Nanobody design against a bacterial BrnT family toxin

Target, the BrnT family toxin: MRCTFEWDEKKNLTNQKKHGISFEEAQYAFADKKKIILFDLIHSKSEKRYFCITQIKRGIITVRFTYRTKKLRIFGAAFWRAGRKKYLVR

Starting nanobody (both chains are numbered sequentially): QVQLQESGGGLVQAGGSLRLSCAASERSRAVPLYGWFRQGPGKEREFAAAIDDVFGDTYYADSVKGRFTISRDNDKNTVYLQMNSLKPDDTAVYYCAASLRLNVGLVGRPGFYDYWGQGTQVTVSS

Predicted structure:
Amino acid sequence: MRCTFEWDEKKNLTNQKKHGISFEEAQYAFADKKKIILFDLIHSKSEKRYFCITQIKRGIITVRFTYRTKKLRIFGAAFWRAGRKKYLVR
Amino acid sequence: QVQLQESGGGLVQAGGSLRLSCAASERSRAVPLYGWFRQGPGKEREFAAAIDDVFGDTYYADSVKGRFTISRDNDKNTVYLQMNSLKPDDTAVYYCAASLRLNVGLVGRPGFYDYWGQGTQVTVSS
Repeated sequence: MRCTFEWDEKKNLTNQKKHGISFEEAQYAFADKKKIILFDLIHSKSEKRYFCITQIKRGIITVRFTYRTKKLRIFGAAFWRAGRKKYLVR
Repeated sequence: QVQLQESGGGLVQAGGSLRLSCAASERSRAVPLYGWFRQGPGKEREFAAAIDDVFGDTYYADSVKGRFTISRDNDKNTVYLQMNSLKPDDTAVYYCAASLRLNVGLVGRPGFYDYWGQGTQVTVSS
């Protein structure tokens, strides 16, 4: 997969404060060949939104993103207990 | 709930072509992964091709690379399998499948798919 990653830097800083995860770190997690991508049914109103459940050194995180025309936009990343469970039960 | 219905199977001579279609029922959600599997006489069900509806990537079994092409028509909610240069060994029931999860390492595993069609017979004569 080849794409351009993008995000709102203010949201990146807020995410680091709240969850201890930078969007740069979340970006690298997309290289995880074991990642699981799910459709975000609740928040997919005017655009398709997804979860990427993936492993980083510190554990299993869930990254919230959209993708269009080879641009991948990250708008959240956190440790999500249900996501960790889905990743470990394969 | 995803409902899948295959069509386009039939009898074709070796070297010929067929296009299979898989119509997916509409739901309020996107399905991230569709696959085609096949089961020949006396054989286990095996992976043929898959397409993800997240990044648009395609995946093929080695036995069909260069001859089969999977594609998707988003407007019609339909997945296609274009099969060219058909061989007698391609004779099988072809199944469409869908998964609510995308995991690249598991696209070839039947157990990873949650929903299945009833299958369409493809017979390639010599």

None of these binders was made or tested, and all structures and binding effects are computed predictions.

Here Asp57→Tyr/Leu102→Lys sharply lowered predicted binding. The binder's Leu102, in CDR3, had rested against target Ile37 and shared a backbone-to-backbone hydrogen bond with it, while Asp57 in CDR2 only grazed target Met1. The mutant could not be placed reliably. A charged lysine may have suited Ile37 poorly, but the bulkier tyrosine could also have contributed.

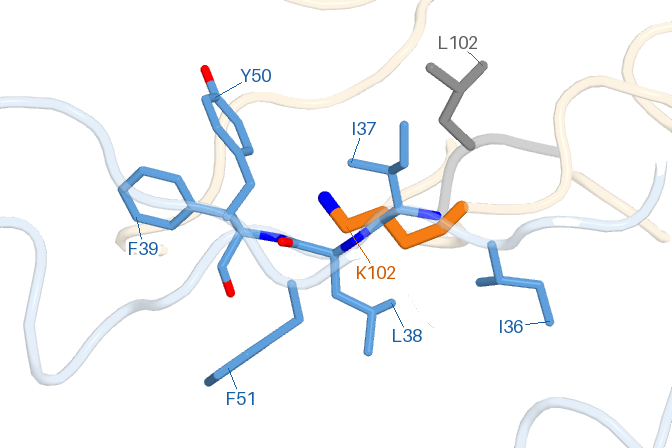
Leu102→Lys laid onto the parent's pose near target Ile37, Leu38 and Phe39, with the old side chain gray, the new one orange and target residues blue. These views use one predicted model apiece and draw its polar contacts as dashes; only those that persist from model to model count as bonds in the text.

Per the model, binding after Arg29→Asn/Val54→Ile fell far below that of the parent sequence, the best design so far. The binder's Arg29 in CDR1 had lain against target Phe39, and Val54 in CDR2 against target Ile37, Tyr50 and Phe65. No dependable pose emerged. Isoleucine's extra carbon may have crowded that hydrophobic patch, or asparagine may have been too short to cover Phe39.

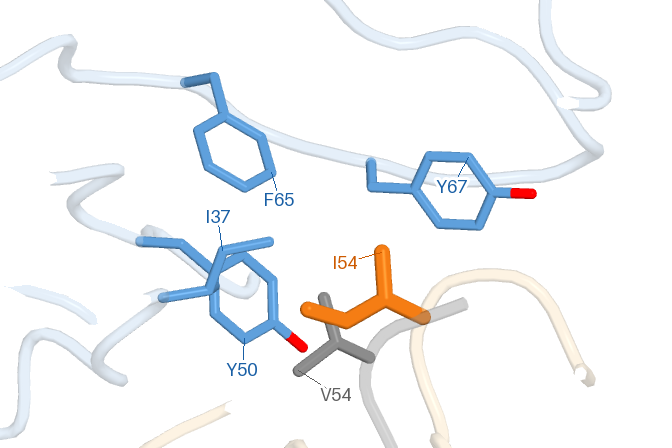
Val54→Ile beside target Ile37, Tyr50, Phe65 and Tyr67.

Introducing Asn103→Gln into the binder's CDR3 raised its predicted affinity. Asparagine had only brushed the target's Lys33 to Ile36 stretch and Arg90. Glutamine settled against Lys34 and hydrogen-bonded to Arg90, suggesting that one more methylene brought the same amide within useful reach. This mutant became the parent sequence.

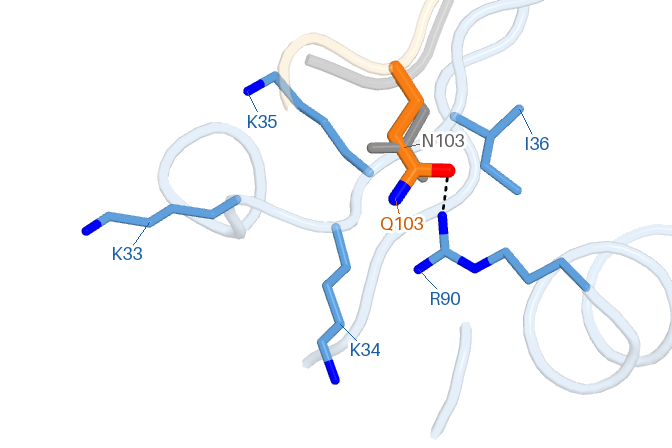
Asn103→Gln with target Lys33, Lys34, Lys35, Ile36 and Arg90.

Summary for Phe55→Asp: a predicted setback. The binder's CDR2 phenylalanine had nestled among target Met1, Ile37, Phe65 and Tyr67. Aspartate instead formed a salt bridge with target Lys35, and the pose shifted. Binder Ala30 and Pro32 found new contacts around target Tyr50, but binder Asp53 lost its salt bridge to target Lys48, and binder Val54 came away from Tyr50. The new contacts apparently did not repay these losses and that of the ring.

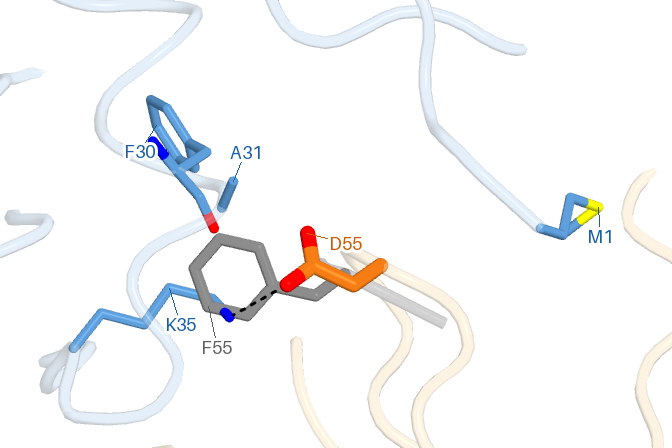
Phe55→Asp near target Met1, Phe30 and Lys35, with the old binder laid onto the new pose.

Here Asp53→Asn/Leu100→Phe weakened modelled binding. The binder's Asp53 in CDR2 had made a salt bridge with target Lys48 and a backbone hydrogen bond to target Tyr50, whereas neutral asparagine hardly met either. At position 100 in CDR3, phenylalanine skimmed target Ile37 and Leu38 just as leucine had. The lost charge pairing was the likelier cause, though it was not tested alone.

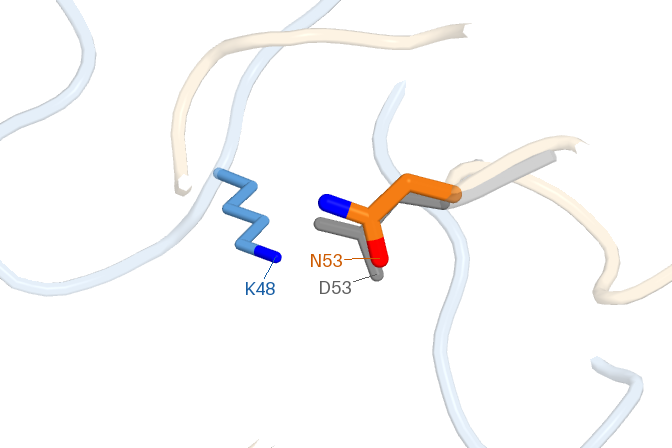
Asp53→Asn beside target Lys48.

In the model, binding after Val54→Asp dropped far below the parent's. The binder's valine had filled the space by target Ile37, Tyr50 and Phe65, and with aspartate there was no trustworthy pose. This lone swap pointed to a need for a nonpolar side chain, probably because a carboxylate would shed its water there without finding a compensating charge.

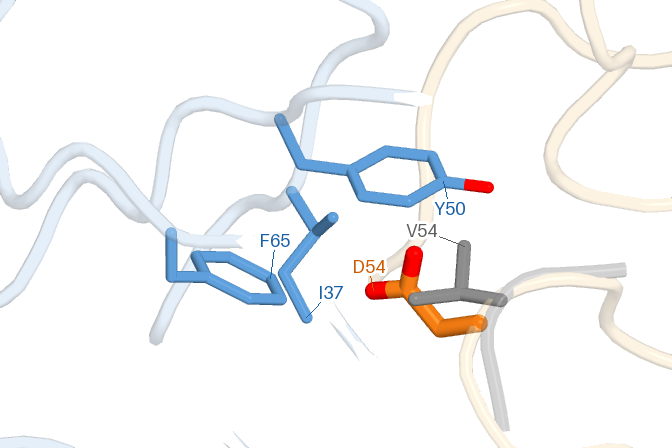
Val54→Asp laid onto the parent's pose, with target Ile37, Tyr50 and Phe65.

Introducing Phe55→Ile/Leu102→Arg greatly reduced the binder's expected affinity, and left its position on the target uncertain. Isoleucine kept position 55 hydrophobic but lacked the flat ring that had met target Phe65 and Tyr67. Arginine put a charge where leucine had touched target Ile37. Either change could have been responsible.

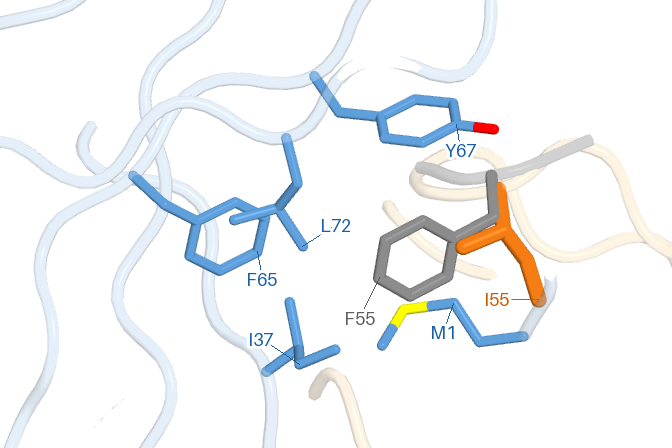
Phe55→Ile laid onto the parent's pose, among target Met1, Ile37, Phe65 and Tyr67.

Summary for Gln103→Asp: a large predicted setback. The binder's aspartate formed a salt bridge with target Arg90 in place of glutamine's hydrogen bond, but no longer lay against target Lys34. As with the original asparagine, a short side chain seemed to serve this spot less well, even with a complementary charge. The contacts did not explain why the drop was so large.

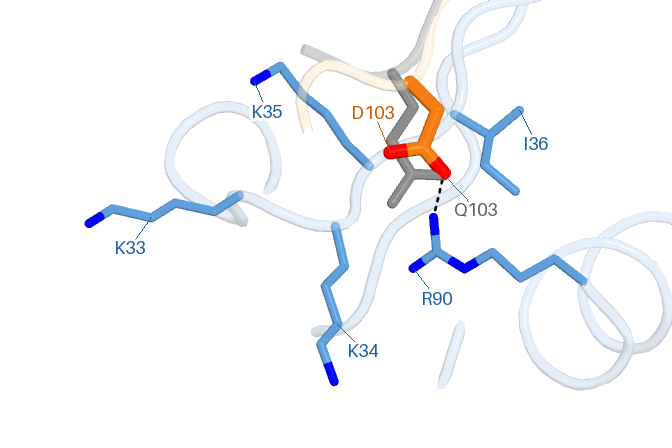
Gln103→Asp with target Lys34, Ile36 and Arg90.

Here Val54→Gln/Leu102→Arg cut predicted binding severely. Both binder positions had pressed hydrophobic side chains against target Ile37, with Val54 also meeting Tyr50 and Phe65. With longer, polar residues at both, the model found no convincing arrangement. This fitted a preference for nonpolar cover over Ile37, without separating the swaps.

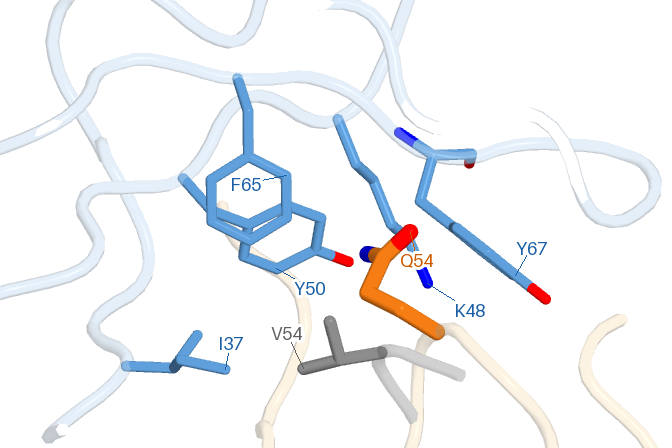
Val54→Gln laid onto the parent's pose, near target Ile37, Tyr50 and Phe65.

Per the model, binding after Ala30→Asp/Leu100→Met moved neither up nor down to any clear degree. In the binder's CDR1, aspartate leaned on target Phe39 as alanine had, and methionine at 100 stayed on the fringe of target Ile37 and Leu38. Both positions appeared tolerant of these swaps. The parent sequence was kept.

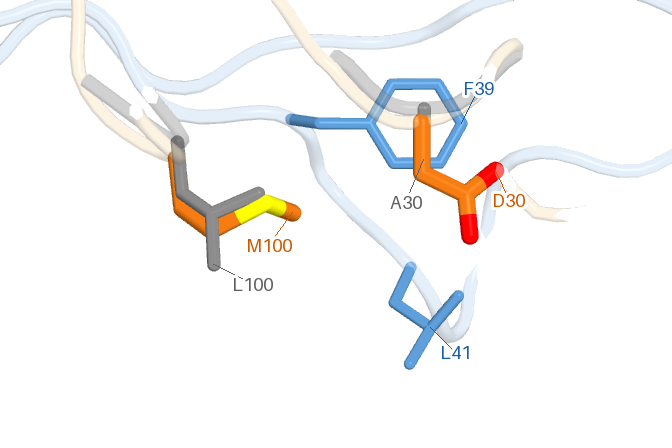
Ala30→Asp/Leu100→Met, with target Phe39 and Leu41.

Introducing Phe55→Val/Leu102→Asn lowered the binder's computed affinity steeply, with no reliable pose. Valine offered much less surface than phenylalanine to the target's Met1, Ile37, Phe65 and Tyr67, and asparagine made position 102 polar beside Ile37. The backbone hydrogen bond at 102 needed no particular side chain in principle, but leucine may have helped hold it in place.

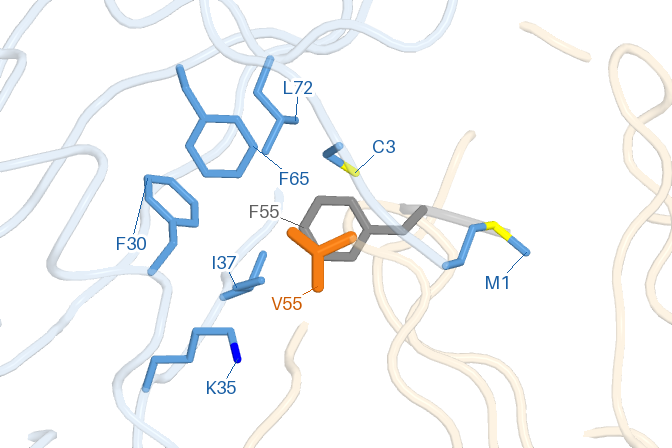
Phe55→Val near target Met1, Ile37, Phe65 and Leu72.

Summary for Gly105→Val/Asp114→Ala: a predicted improvement. Neither CDR3 residue had kept a steady hold on the target. Val105 now lay against target Lys33, whose long carbon chain can accept hydrophobic contact, while Ala114 remained out of touch. Binder Gln103 gained a hydrogen bond to the backbone of target Lys34 and contact with target Ile36, although binder Arg101 came close to the like-charged target Lys86. Valine may also have stiffened the loop, but credit could not be divided. Both swaps entered the parent sequence.

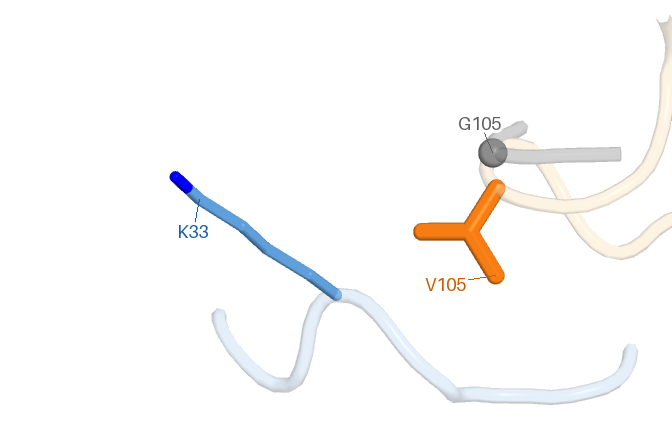
Gly105→Val beside target Lys33.

Here Val104→Tyr reduced predicted binding. The binder's CDR3 valine had made no lasting contact, whereas tyrosine reached target Lys35. An added contact was therefore no guarantee of a better design. The ring may have disturbed the loop, but the contacts themselves offered no explanation.

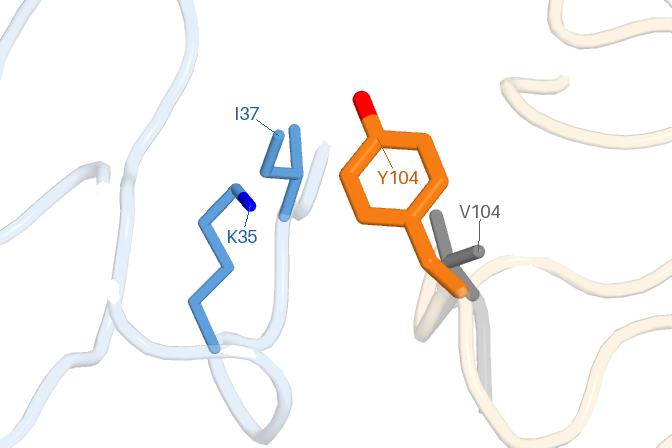
Val104→Tyr near target Lys35 and Ile37.

Per the model, binding after Arg101→Ile/Val104→Tyr moved downward from the parent's. Isoleucine in the binder's CDR3 removed the like-charge approach to target Lys86 and kept contact with Leu38, but gave up Ile36. Tyr104 again met target Lys35. Binder Gln103 lost its hydrogen bond to target Lys34 while leaning on Arg90, and binder Arg29 gained bonds to the backbone of target Ser44 and Lys45. Since the tyrosine was unfavorable alone, the result showed only that isoleucine did not rescue it.

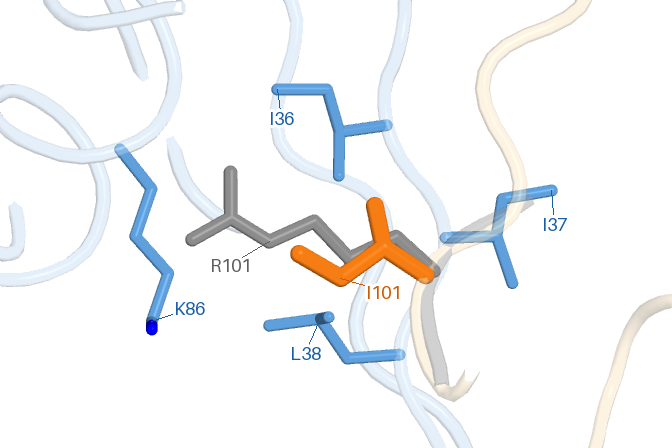
Arg101→Ile with target Ile36, Leu38 and Lys86.

Introducing Phe55→Tyr/Leu102→Gly made the binder's predicted affinity much weaker, and its placement could not be trusted. Tyrosine added a hydroxyl to the ring facing target Met1, Ile37, Phe65 and Tyr67. Glycine removed the side chain that had covered Ile37 and probably loosened the backbone bonded to it. Their separate costs were unknown.

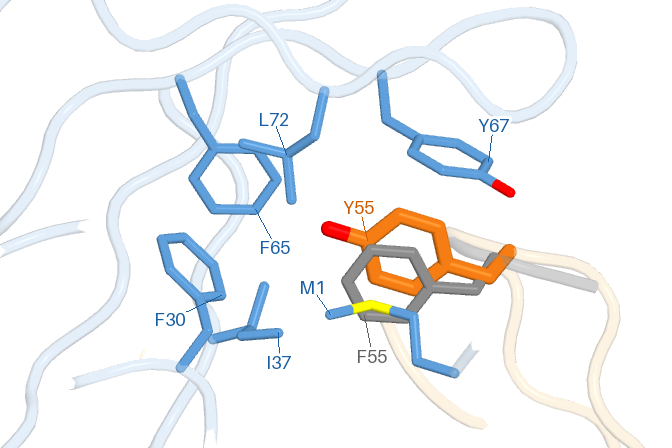
Phe55→Tyr laid onto the parent's pose, among target Met1, Ile37, Phe65 and Tyr67.

Summary for Ala30→Asn/Pro32→Val: an improvement in modelled binding. In the binder's CDR1, proline had only glanced off target Ile37, but valine fitted against the rings of target Phe39 and Tyr50. Asn30 kept alanine's contact with Phe39. Binder Arg29 also came to rest on target Ser44 and hydrogen-bonded to the backbone there and at Lys45. Valine's hydrophobic fit was a plausible source of the gain, although the swaps were not separated. Both were carried into the parent sequence.

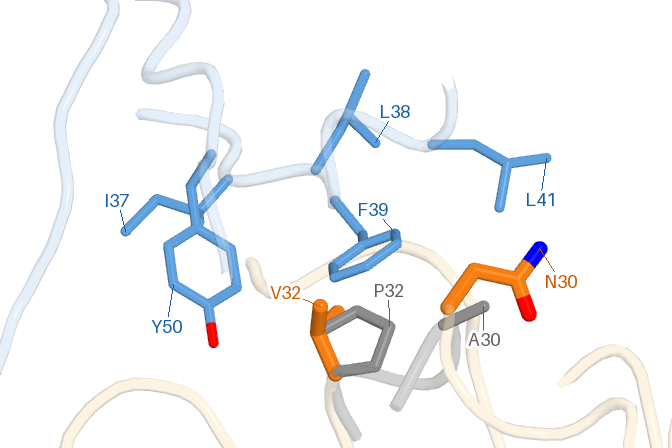
Ala30→Asn/Pro32→Val with target Ile37, Phe39 and Tyr50.

Here Val32→Asp lowered predicted binding by a wide margin. The binder's aspartate made a salt bridge with target Lys48 and a hydrogen bond to Tyr50, but abandoned valine's snug contact with Phe39 and Tyr50. Binder Asp53 also lost its backbone hydrogen bond to Tyr50, and binder Arg101 left target Ile36. The aromatic surface seemed to need hydrophobic cover more than Lys48 needed another acid.

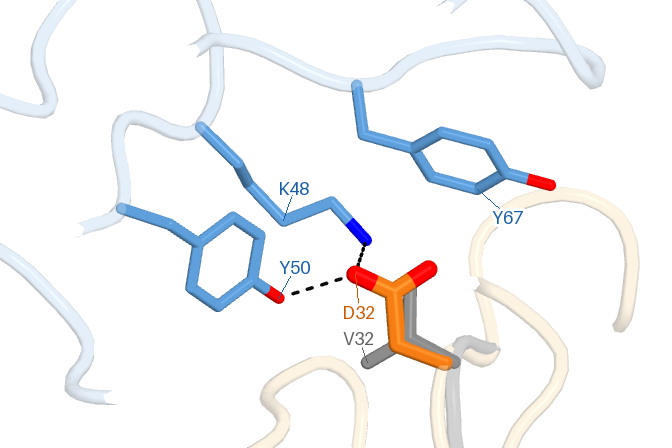
Val32→Asp near target Lys48, Tyr50 and Tyr67, with the old binder laid onto the new pose.

In the model, binding after Val32→Ser/Phe55→Tyr sank well below the parent's, a large loss. The binder's small, polar serine made only faint contact with target Ile37 and Phe39 and no longer reached Tyr50. Tyr55 kept target Ile37 and Tyr67 but lost Met1 and Phe65. Both hydrophobic contact areas thinned, which probably accounted for the fall.

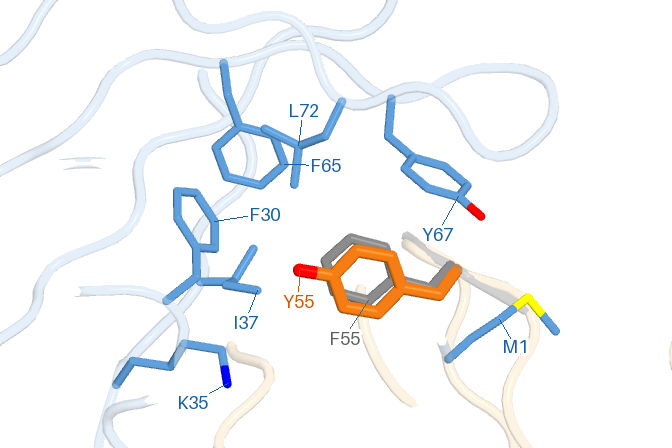
Phe55→Tyr with target Met1, Ile37, Phe65 and Tyr67.

Introducing Phe55→Tyr/Leu100→Tyr lowered the binder's expected affinity. Tyr55 again held only target Ile37 and Tyr67, suggesting that the hydroxyl kept the ring from seating as phenylalanine did. Tyr100 merely skirted target Ile37, Leu38 and Phe39, and the binder's framework Arg72 came near the like-charged target Lys48. The loss was milder than in the mutant with Ser32, consistent with Val32 mattering.

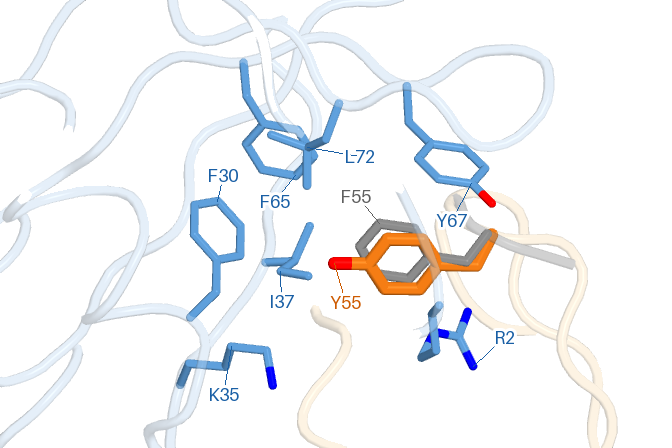
Phe55→Tyr near target Lys35, Ile37, Phe65 and Tyr67.

The best design overall carried Ala30→Asn/Pro32→Val/Asn103→Gln/Gly105→Val/Asp114→Ala. It was predicted to bind far better than the starting nanobody, with a confidently modelled interface.

Its sequence: QVQLQESGGGLVQAGGSLRLSCAASERSRNVVLYGWFRQGPGKEREFAAAIDDVFGDTYYADSVKGRFTISRDNDKNTVYLQMNSLKPDDTAVYYCAASLRLQVVLVGRPGFYAYWGQGTQVTVSS

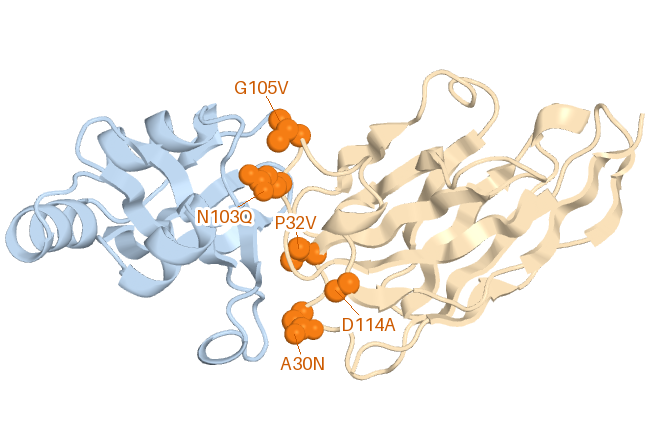
The final complex, with the target pale blue, the binder pale orange and side chains that differ from the start as orange spheres.

The predictions favored hydrophobic cover for the target's Ile37, Phe39, Tyr50, Phe65 and Tyr67. On the binder, that meant valine at 32 and 54, phenylalanine at 55, and leucine at 102 with its backbone bonded to Ile37, although Leu102 was never swapped alone. Around this core they favored an acid at 53 for target Lys48 and the longer amide of glutamine at 103 for target Lys34 and Ile36. Binder Arg29 lay along target Phe39 and bonded to the backbone of Ser44 and Lys45, while binder Arg101 covered target Ile36 and Leu38. Binder positions 30 and 100 appeared more forgiving, and Val105 with Ala114 helped as a pair.

The predictions went against aspartate at binder positions 32, 54, 55 and 103, and against tyrosine at 104. Every mutant that replaced Phe55 or Leu102 also fared worse. On this lysine-rich target, new salt bridges did not make up for lost close packing in the model.